The target was a DUF7674 family protein from Gemmata sp. JC673.

Target sequence: MITKCDMMGVLLDACPSFRPTWEAWLAEWAEPADDRPLYLALAEFARHLIGMLERGEAADFPAIFGAVERLQAEGEHYVREAAIVGLLEDLQNLNLHAGGTEPEQFRPFLGPESAAAWDELYVLWHNVGVLKAAGLLEPTPGPTPVVDPTTIQDPELRRVVQHVYRRG

Starting binder sequence: MRKVIYVQEEPRPFSRVNAIGVQISYDDDEDKVYVKVKAHHRGLEKEKEFEVDRSELDEVVDKVEEAIEELAEELANQ

Backbone model:
Amino acid sequence: MITKCDMMGVLLDACPSFRPTWEAWLAEWAEPADDRPLYLALAEFARHLIGMLERGEAADFPAIFGAVERLQAEGEHYVREAAIVGLLEDLQNLNLHAGGTEPEQFRPFLGPESAAAWDELYVLWHNVGVLKAAGLLEPTPGPTPVVDPTTIQDPELRRVVQHVYRRG
Amino acid sequence: MRKVIYVQEEPRPFSRVNAIGVQISYDDDEDKVYVKVKAHHRGLEKEKEFEVDRSELDEVVDKVEEAIEELAEELANQ
């Protein structure tokens, strides 16, 4: 079982060139949390992969998308969902492909689970767009991390943290 | 010394702002709270940061919501 705390290590082993960007991101988000916003880190990774594609640096893509396939096959719920909604979805965004790449250039490297999810994402975004244009869809909230505010000794700061958490 | 005291992730699949990270830091020398709000839509990312004194702590939730809304508008200007 690949857990949230293992997920980025699996991707880094497959894509060593991402390590400097990951280390900078981790320095920004490291302490004190056990619960990092890895969807934001996956956005960095998606942009990194598109940059590699722009430069023709595709030699590692079989290993990288093999790792993405493992995240779906062996991952806990957060890891499986993040691989699809946090990474594959980002790679499909045409706004990230300004350098002349296309999302479909990634598709030959996808394993079977990833390819199915890739196709389903296009269907889901089409349906969401139609329903939103008609005024019929409210966004579905994703999981919200739980934080234990009792570790915050200052009662005013603890209250603020609790209110920020609950707003979502 | 400024230290991060709280981090939050809010995945919002299939939304115009489909992941939000909130980071709250406290500086005990200045007695100030610093808040960073980072939002993305399918890999596009924008952020805002603000600070409040202790007398303004009641405003933090509203300022976070305002930042999210402003970031959503910036990300939607595609």

All structures described here, like every gain, loss or tie in binding, were computational estimates rather than measurements.

In the first round, after Y6K, the binder was predicted to hold the target about as tightly as the incumbent, the best design so far. Tyr6, in the binder's first strand, had rested against the target's Val147 and Val161. Lysine kept the Val147 contact and hydrogen-bonded to the target's Thr151, a trade that may have evened out. The starting design remained the incumbent.

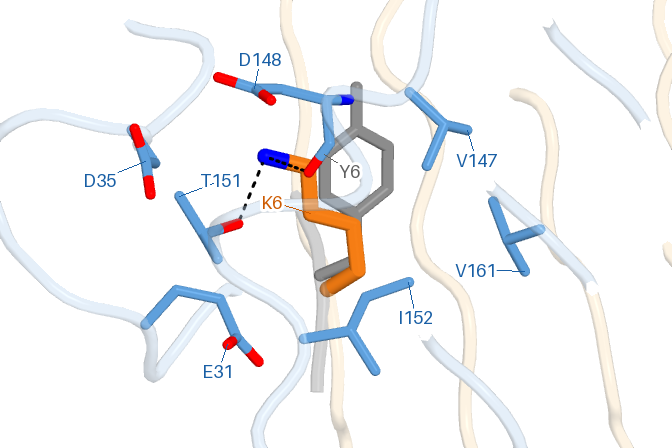
Y6K near the target's Val147, Thr151 and Val161, with the old side chain gray, the new one orange and target residues blue. These views use one predicted model apiece and draw its polar contacts as dashes; some don't hold up in repeat predictions, and the text doesn't count them.

E45Y weakened predicted binding and was dropped. Glu45, in the binder's fourth strand, had formed a salt bridge with the target's Arg47 while lying near the like-charged Glu44. Tyrosine lay against both and hydrogen-bonded to Glu44, but relieving the repulsion apparently did not repay the lost charge pair. The binder's Glu65 also lost its salt bridge to the target's Arg167.

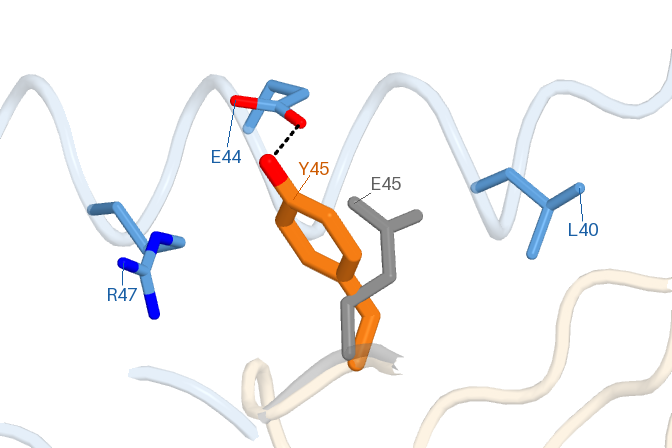
E45Y with the target's Glu44 and Arg47.

For R42H/L57K, the computed result was a loss of binding relative to the incumbent. The binder's loop residue Arg42 had paired with the target's Glu89 and lain against Asn93 and Trp125, while Leu57, in the binder's helix, had touched the target's Glu156, Leu157 and Val160. The variant could not be placed reliably, so neither mutation could be singled out.

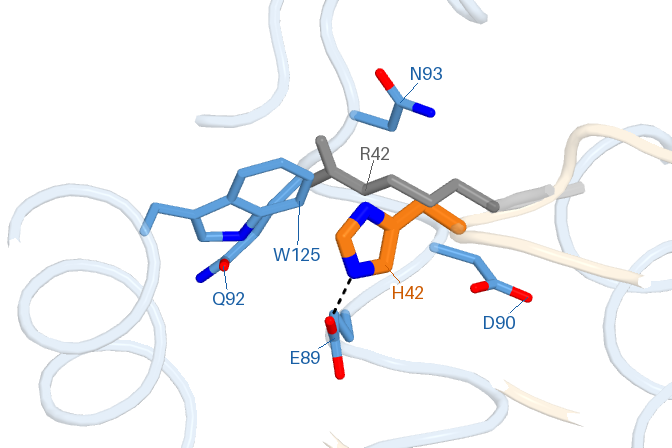
R42H with the target's Glu89, Asn93 and Trp125.

The E9M mutant looked like a step backward in the predictions. Glu9, in the binder's first strand, had hydrogen-bonded to the target's Tyr78 and to the backbone of Leu38 and Tyr39. Methionine, which cannot make comparable bonds, lay instead against the target's Pro143, Val164 and Gly168, and contacts shifted along the strand. The carboxylate had probably served as an anchor.

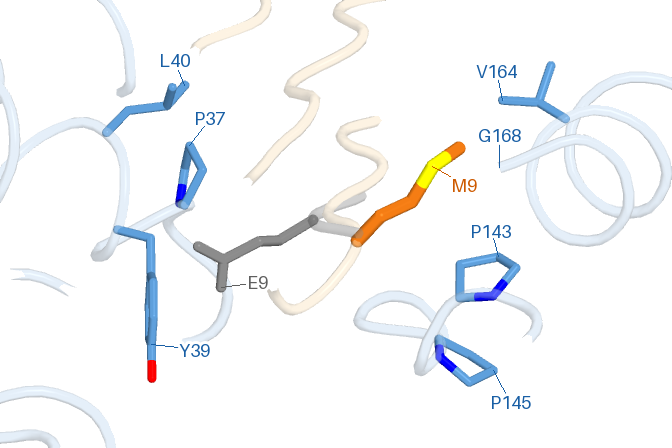
E9M with the target's Tyr39, Pro143, Val164 and Gly168.

With I5L/Q8N, predicted binding ranked alongside that of the incumbent, which was retained. Both mutations were conservative changes in the binder's first strand. Leu5 met the target's Leu157 just as isoleucine had, and Asn8, like the glutamine before it, only grazed the target.

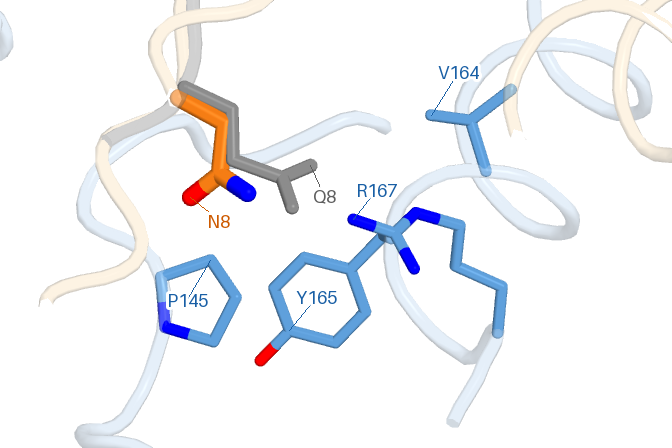
Q8N with the target's Pro145, Val164, Tyr165 and Arg167.

With E9L/E10Y applied, modelled binding was greatly reduced, and no dependable binding position emerged. The pair removed both the hydrogen-bonding carboxylate of the binder's Glu9 and the charge with which its Glu10 had paired with the target's Arg167. Losing these neighbouring polar anchors was a plausible cause, although their shares could not be separated.

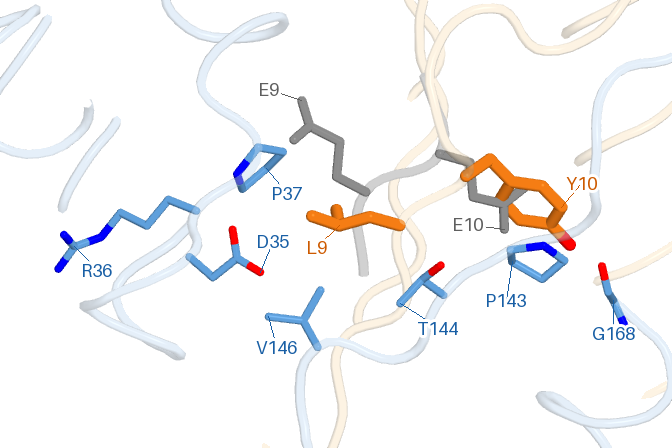
E9L/E10Y with the target's Asp35, Arg36, Pro37 and Pro143.

After E9D, the binder was expected to grip the target more tightly than the incumbent did. The shorter side chain gave up glutamate's bonds to the target backbone but kept the hydrogen bond to Tyr78, formed a salt bridge with Lys4, and fitted against Arg36, Pro37 and Tyr78. These gains seemingly outweighed the nearness of the target's acidic Asp35. The variant became the incumbent, and subsequent rounds carried Asp9.

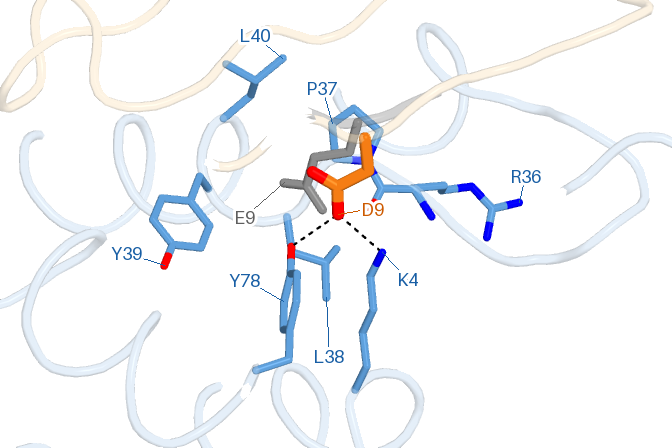
E9D with the target's Lys4, Arg36, Pro37 and Tyr78.

Q8M weakened computed binding. In the new incumbent, the binder's Gln8 had hydrogen-bonded to the backbone of the target's Val164 and Tyr165, whereas methionine merely brushed Pro37 and Gly168. Together with the earlier tolerance of asparagine, this suggested that an amide suited the position better than a nonpolar chain.

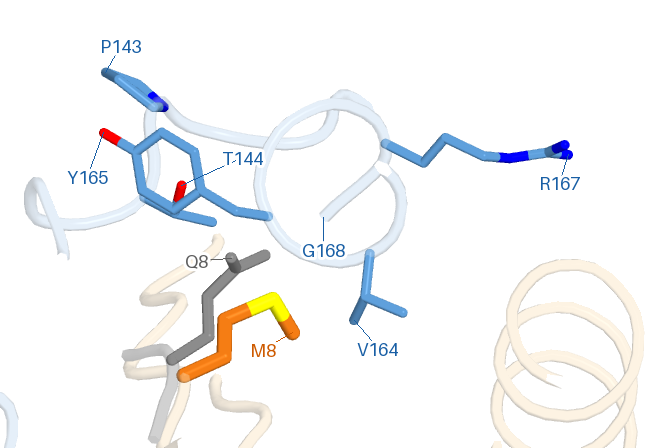
Q8M with the target's Val164, Tyr165 and Gly168.

For A19I, the predicted result was a large loss of binding against the incumbent. Ala19, in the binder's second strand, had sat against the target's Tyr39, but isoleucine found no lasting contact. The binder's Asp9 also lost its salt bridge to the target's Lys4 and its fit against Arg36 and Tyr78. The branched side chain may have been too bulky, displacing the surrounding interface.

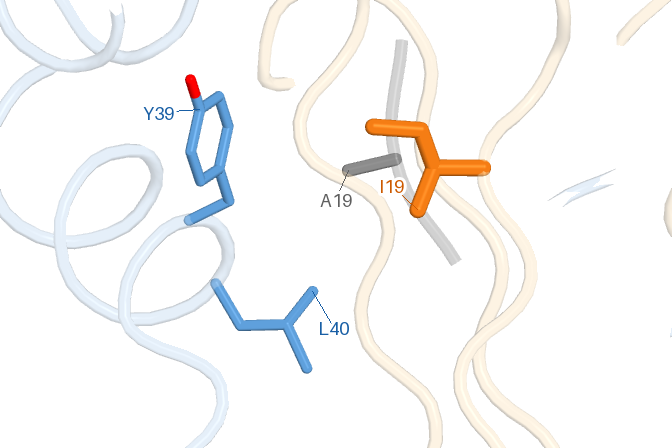
A19I with the target's Tyr39 and Leu40.

The P13L/I20Y mutant looked like a long step backward in the models. Pro13, in a binder loop, had rested on the target's Glu81 and Val85, and leucine made only glancing contacts. In the second strand, Tyr20 replaced a scarcely engaged isoleucine and hydrogen-bonded to the backbone of the target's Gly168, while the binder's Glu10 lost its pairing with Arg167. Either mutation might have caused the decline.

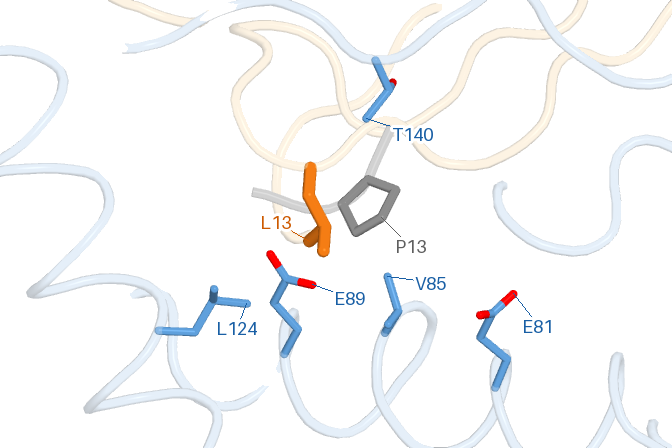
P13L with the target's Glu81, Val85, Glu89 and Leu124.

With R42P, predicted binding ranked far below that of the incumbent, and the complex had no reliable arrangement. Proline lacked the charge and reach with which the binder's Arg42 had engaged the target's Glu89 and Trp125. It also constrained a loop whose backbone had hydrogen-bonded to the target's Asn93. This single mutation showed that the position was sensitive, without distinguishing side-chain from backbone effects.

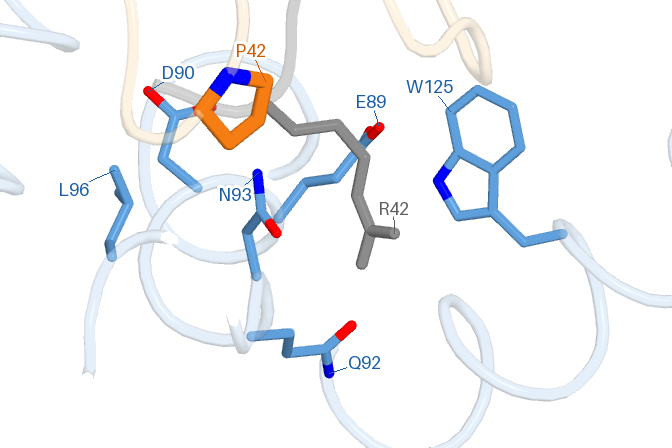
R42P, laid onto the incumbent's pose, with the target's Glu89, Asn93 and Trp125.

With Y6E/R42L applied, expected binding was sharply reduced, again without a trustworthy placement. The binder lost the aromatic ring that had met the target's Val147 and Val161, along with the positive charge that had met Glu89. Every variant lacking Arg42 had fared poorly, which made that loss a suspect, but a contribution from Glu6 could not be excluded.

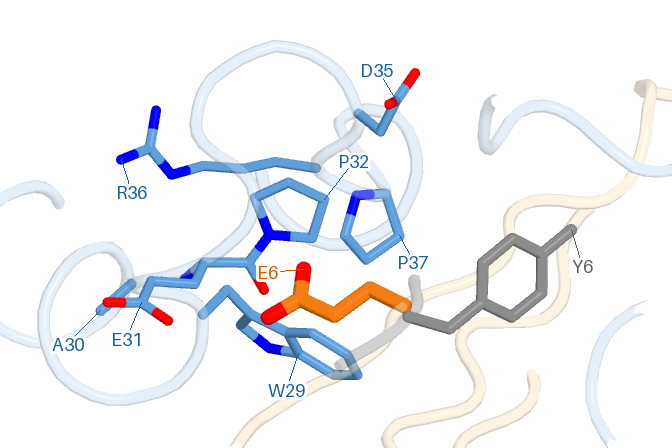
Y6E with the target's Trp29, Glu31, Asp35 and Pro37.

After V64E, the binder was predicted to hold the target more loosely than the incumbent did. Val64, in the binder's helix, had lain against the target's Arg167. Glutamate might have paired with that arginine, yet it only skimmed the target's Val164, and the salt bridge from the binder's Glu10 to Arg167 disappeared. A nonpolar contact seemed more useful here than another acid.

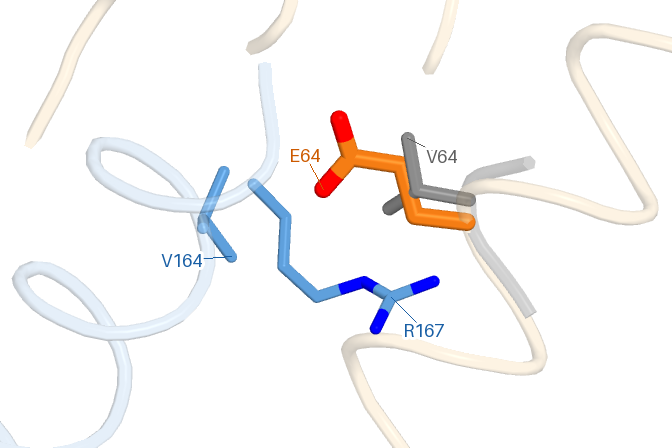
V64E with the target's Val164 and Arg167.

K38D greatly weakened modelled binding. Lys38, in the binder's third strand, had formed a salt bridge with the target's Glu28 while lying against Trp29 and Leu40. Aspartate still touched the latter residues but put a negative charge beside Glu28. Turning attraction into repulsion was the likeliest explanation.

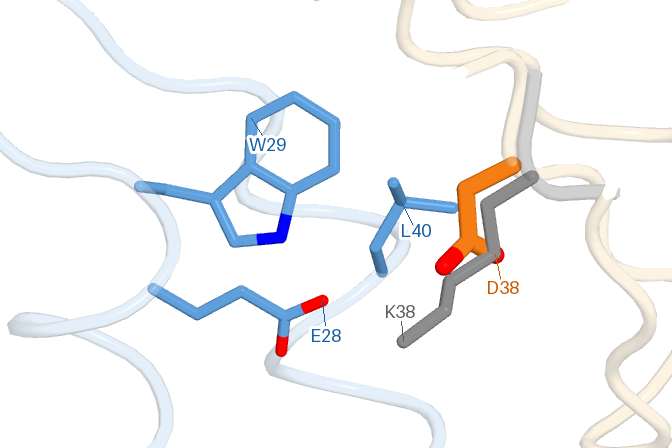
K38D with the target's Glu28, Trp29 and Leu40.

For G43K/R54H, the computed result was a heavy loss of binding relative to the incumbent. The backbone of the binder's loop residue Gly43 had hydrogen-bonded to the target's Arg47 and Asp90, and Arg54, in another loop, had paired with the target's Asp154 and Glu156. Lysine may have strained or crowded the turn, and histidine is mostly uncharged at neutral pH. With no credible complex to inspect, neither explanation could be confirmed.

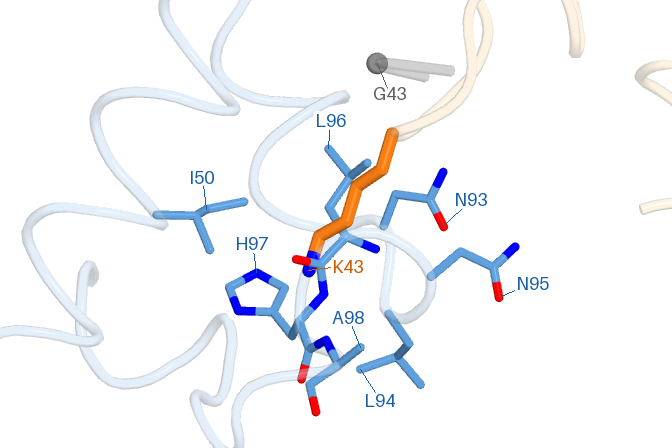
G43K, laid onto the incumbent's pose, with the target's Asn93, Asn95 and Leu96.

The G21M mutant looked like a major setback in the predictions, and its position on the target was unresolved. Gly21, in the binder's second strand, had only lightly approached the target's Trp29, Pro37 and Leu40. What resembled room for a hydrophobic side chain may instead have been a close approach that methionine obstructed.

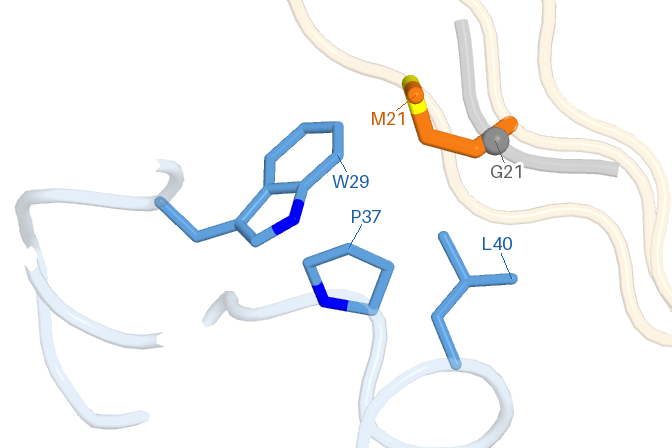
G21M with the target's Trp29, Pro37 and Leu40.

With P13N/L44F, predicted binding ranked far above that of the incumbent. The binder's Asn13 preserved proline's contact with the target's Val85 and added a hydrogen bond to Glu81. In the fourth strand, the broader Phe44 covered the target's Asn95 as well as Leu96, where leucine had touched only Leu96. Nearby, the binder's His40 exchanged contact with the target's Leu40 for Gly86, and the backbone of its Gln78 bonded to Asn95. Both mutations were kept, although neither had been tested alone.

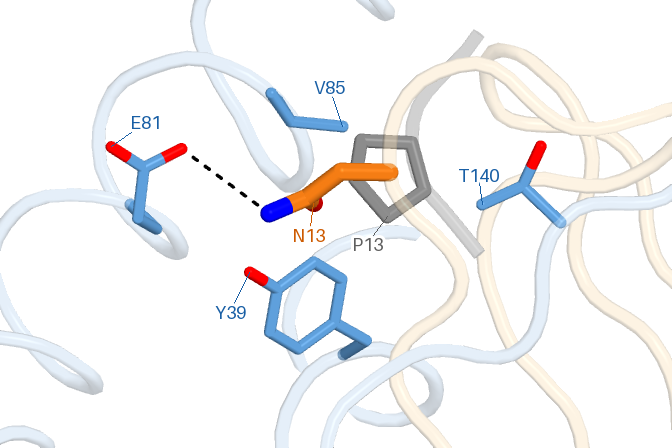
P13N with the target's Glu81 and Val85.

The best design overall therefore carried E9D/P13N/L44F. It was predicted to bind far better than the starting design, with a confidently modelled interface.

Final binder sequence: MRKVIYVQDEPRNFSRVNAIGVQISYDDDEDKVYVKVKAHHRGFEKEKEFEVDRSELDEVVDKVEEAIEELAEELANQ

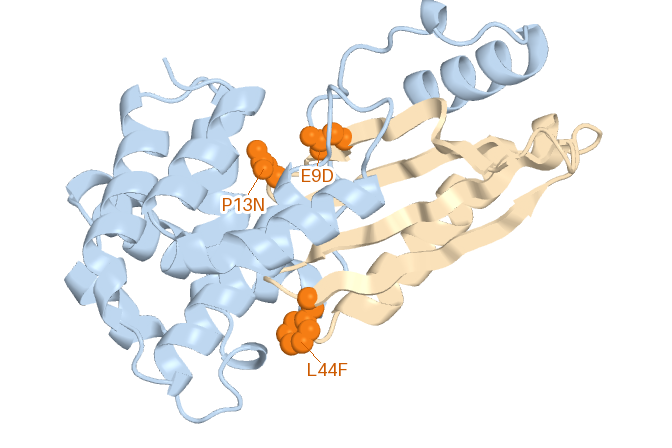
The final complex, with the target pale blue, the binder pale orange and the side chains changed by E9D/P13N/L44F as orange spheres.

Taken together, the predictions favored a binder that matched the target's charges at specific sites: a short acid at position 9 for the target's Lys4 and Tyr78, lysine at 38 for Glu28, arginine at 42 for Glu89 and Trp125, and glutamate at 45 for Arg47. The binder's Glu10 and Glu65 paired with the target's Arg167, and its Arg54 with Asp154 and Glu156, though none was mutated alone. An amide suited binder position 8, and asparagine at 13 with phenylalanine at 44 was favored as a pair. Nonpolar residues at binder positions 5, 57, 60, 61 and 64 covered the target helix running from Leu157 to Arg167, while position 6 tolerated lysine as well as tyrosine.

The predictions also favored keeping the binder's Ala19 and Gly21 small and, less certainly, retaining Gly43. They argued against hydrophobic replacements at positions 8 and 9, acids at 38 and 64, tyrosine at 45, and the replacements tried for Arg42.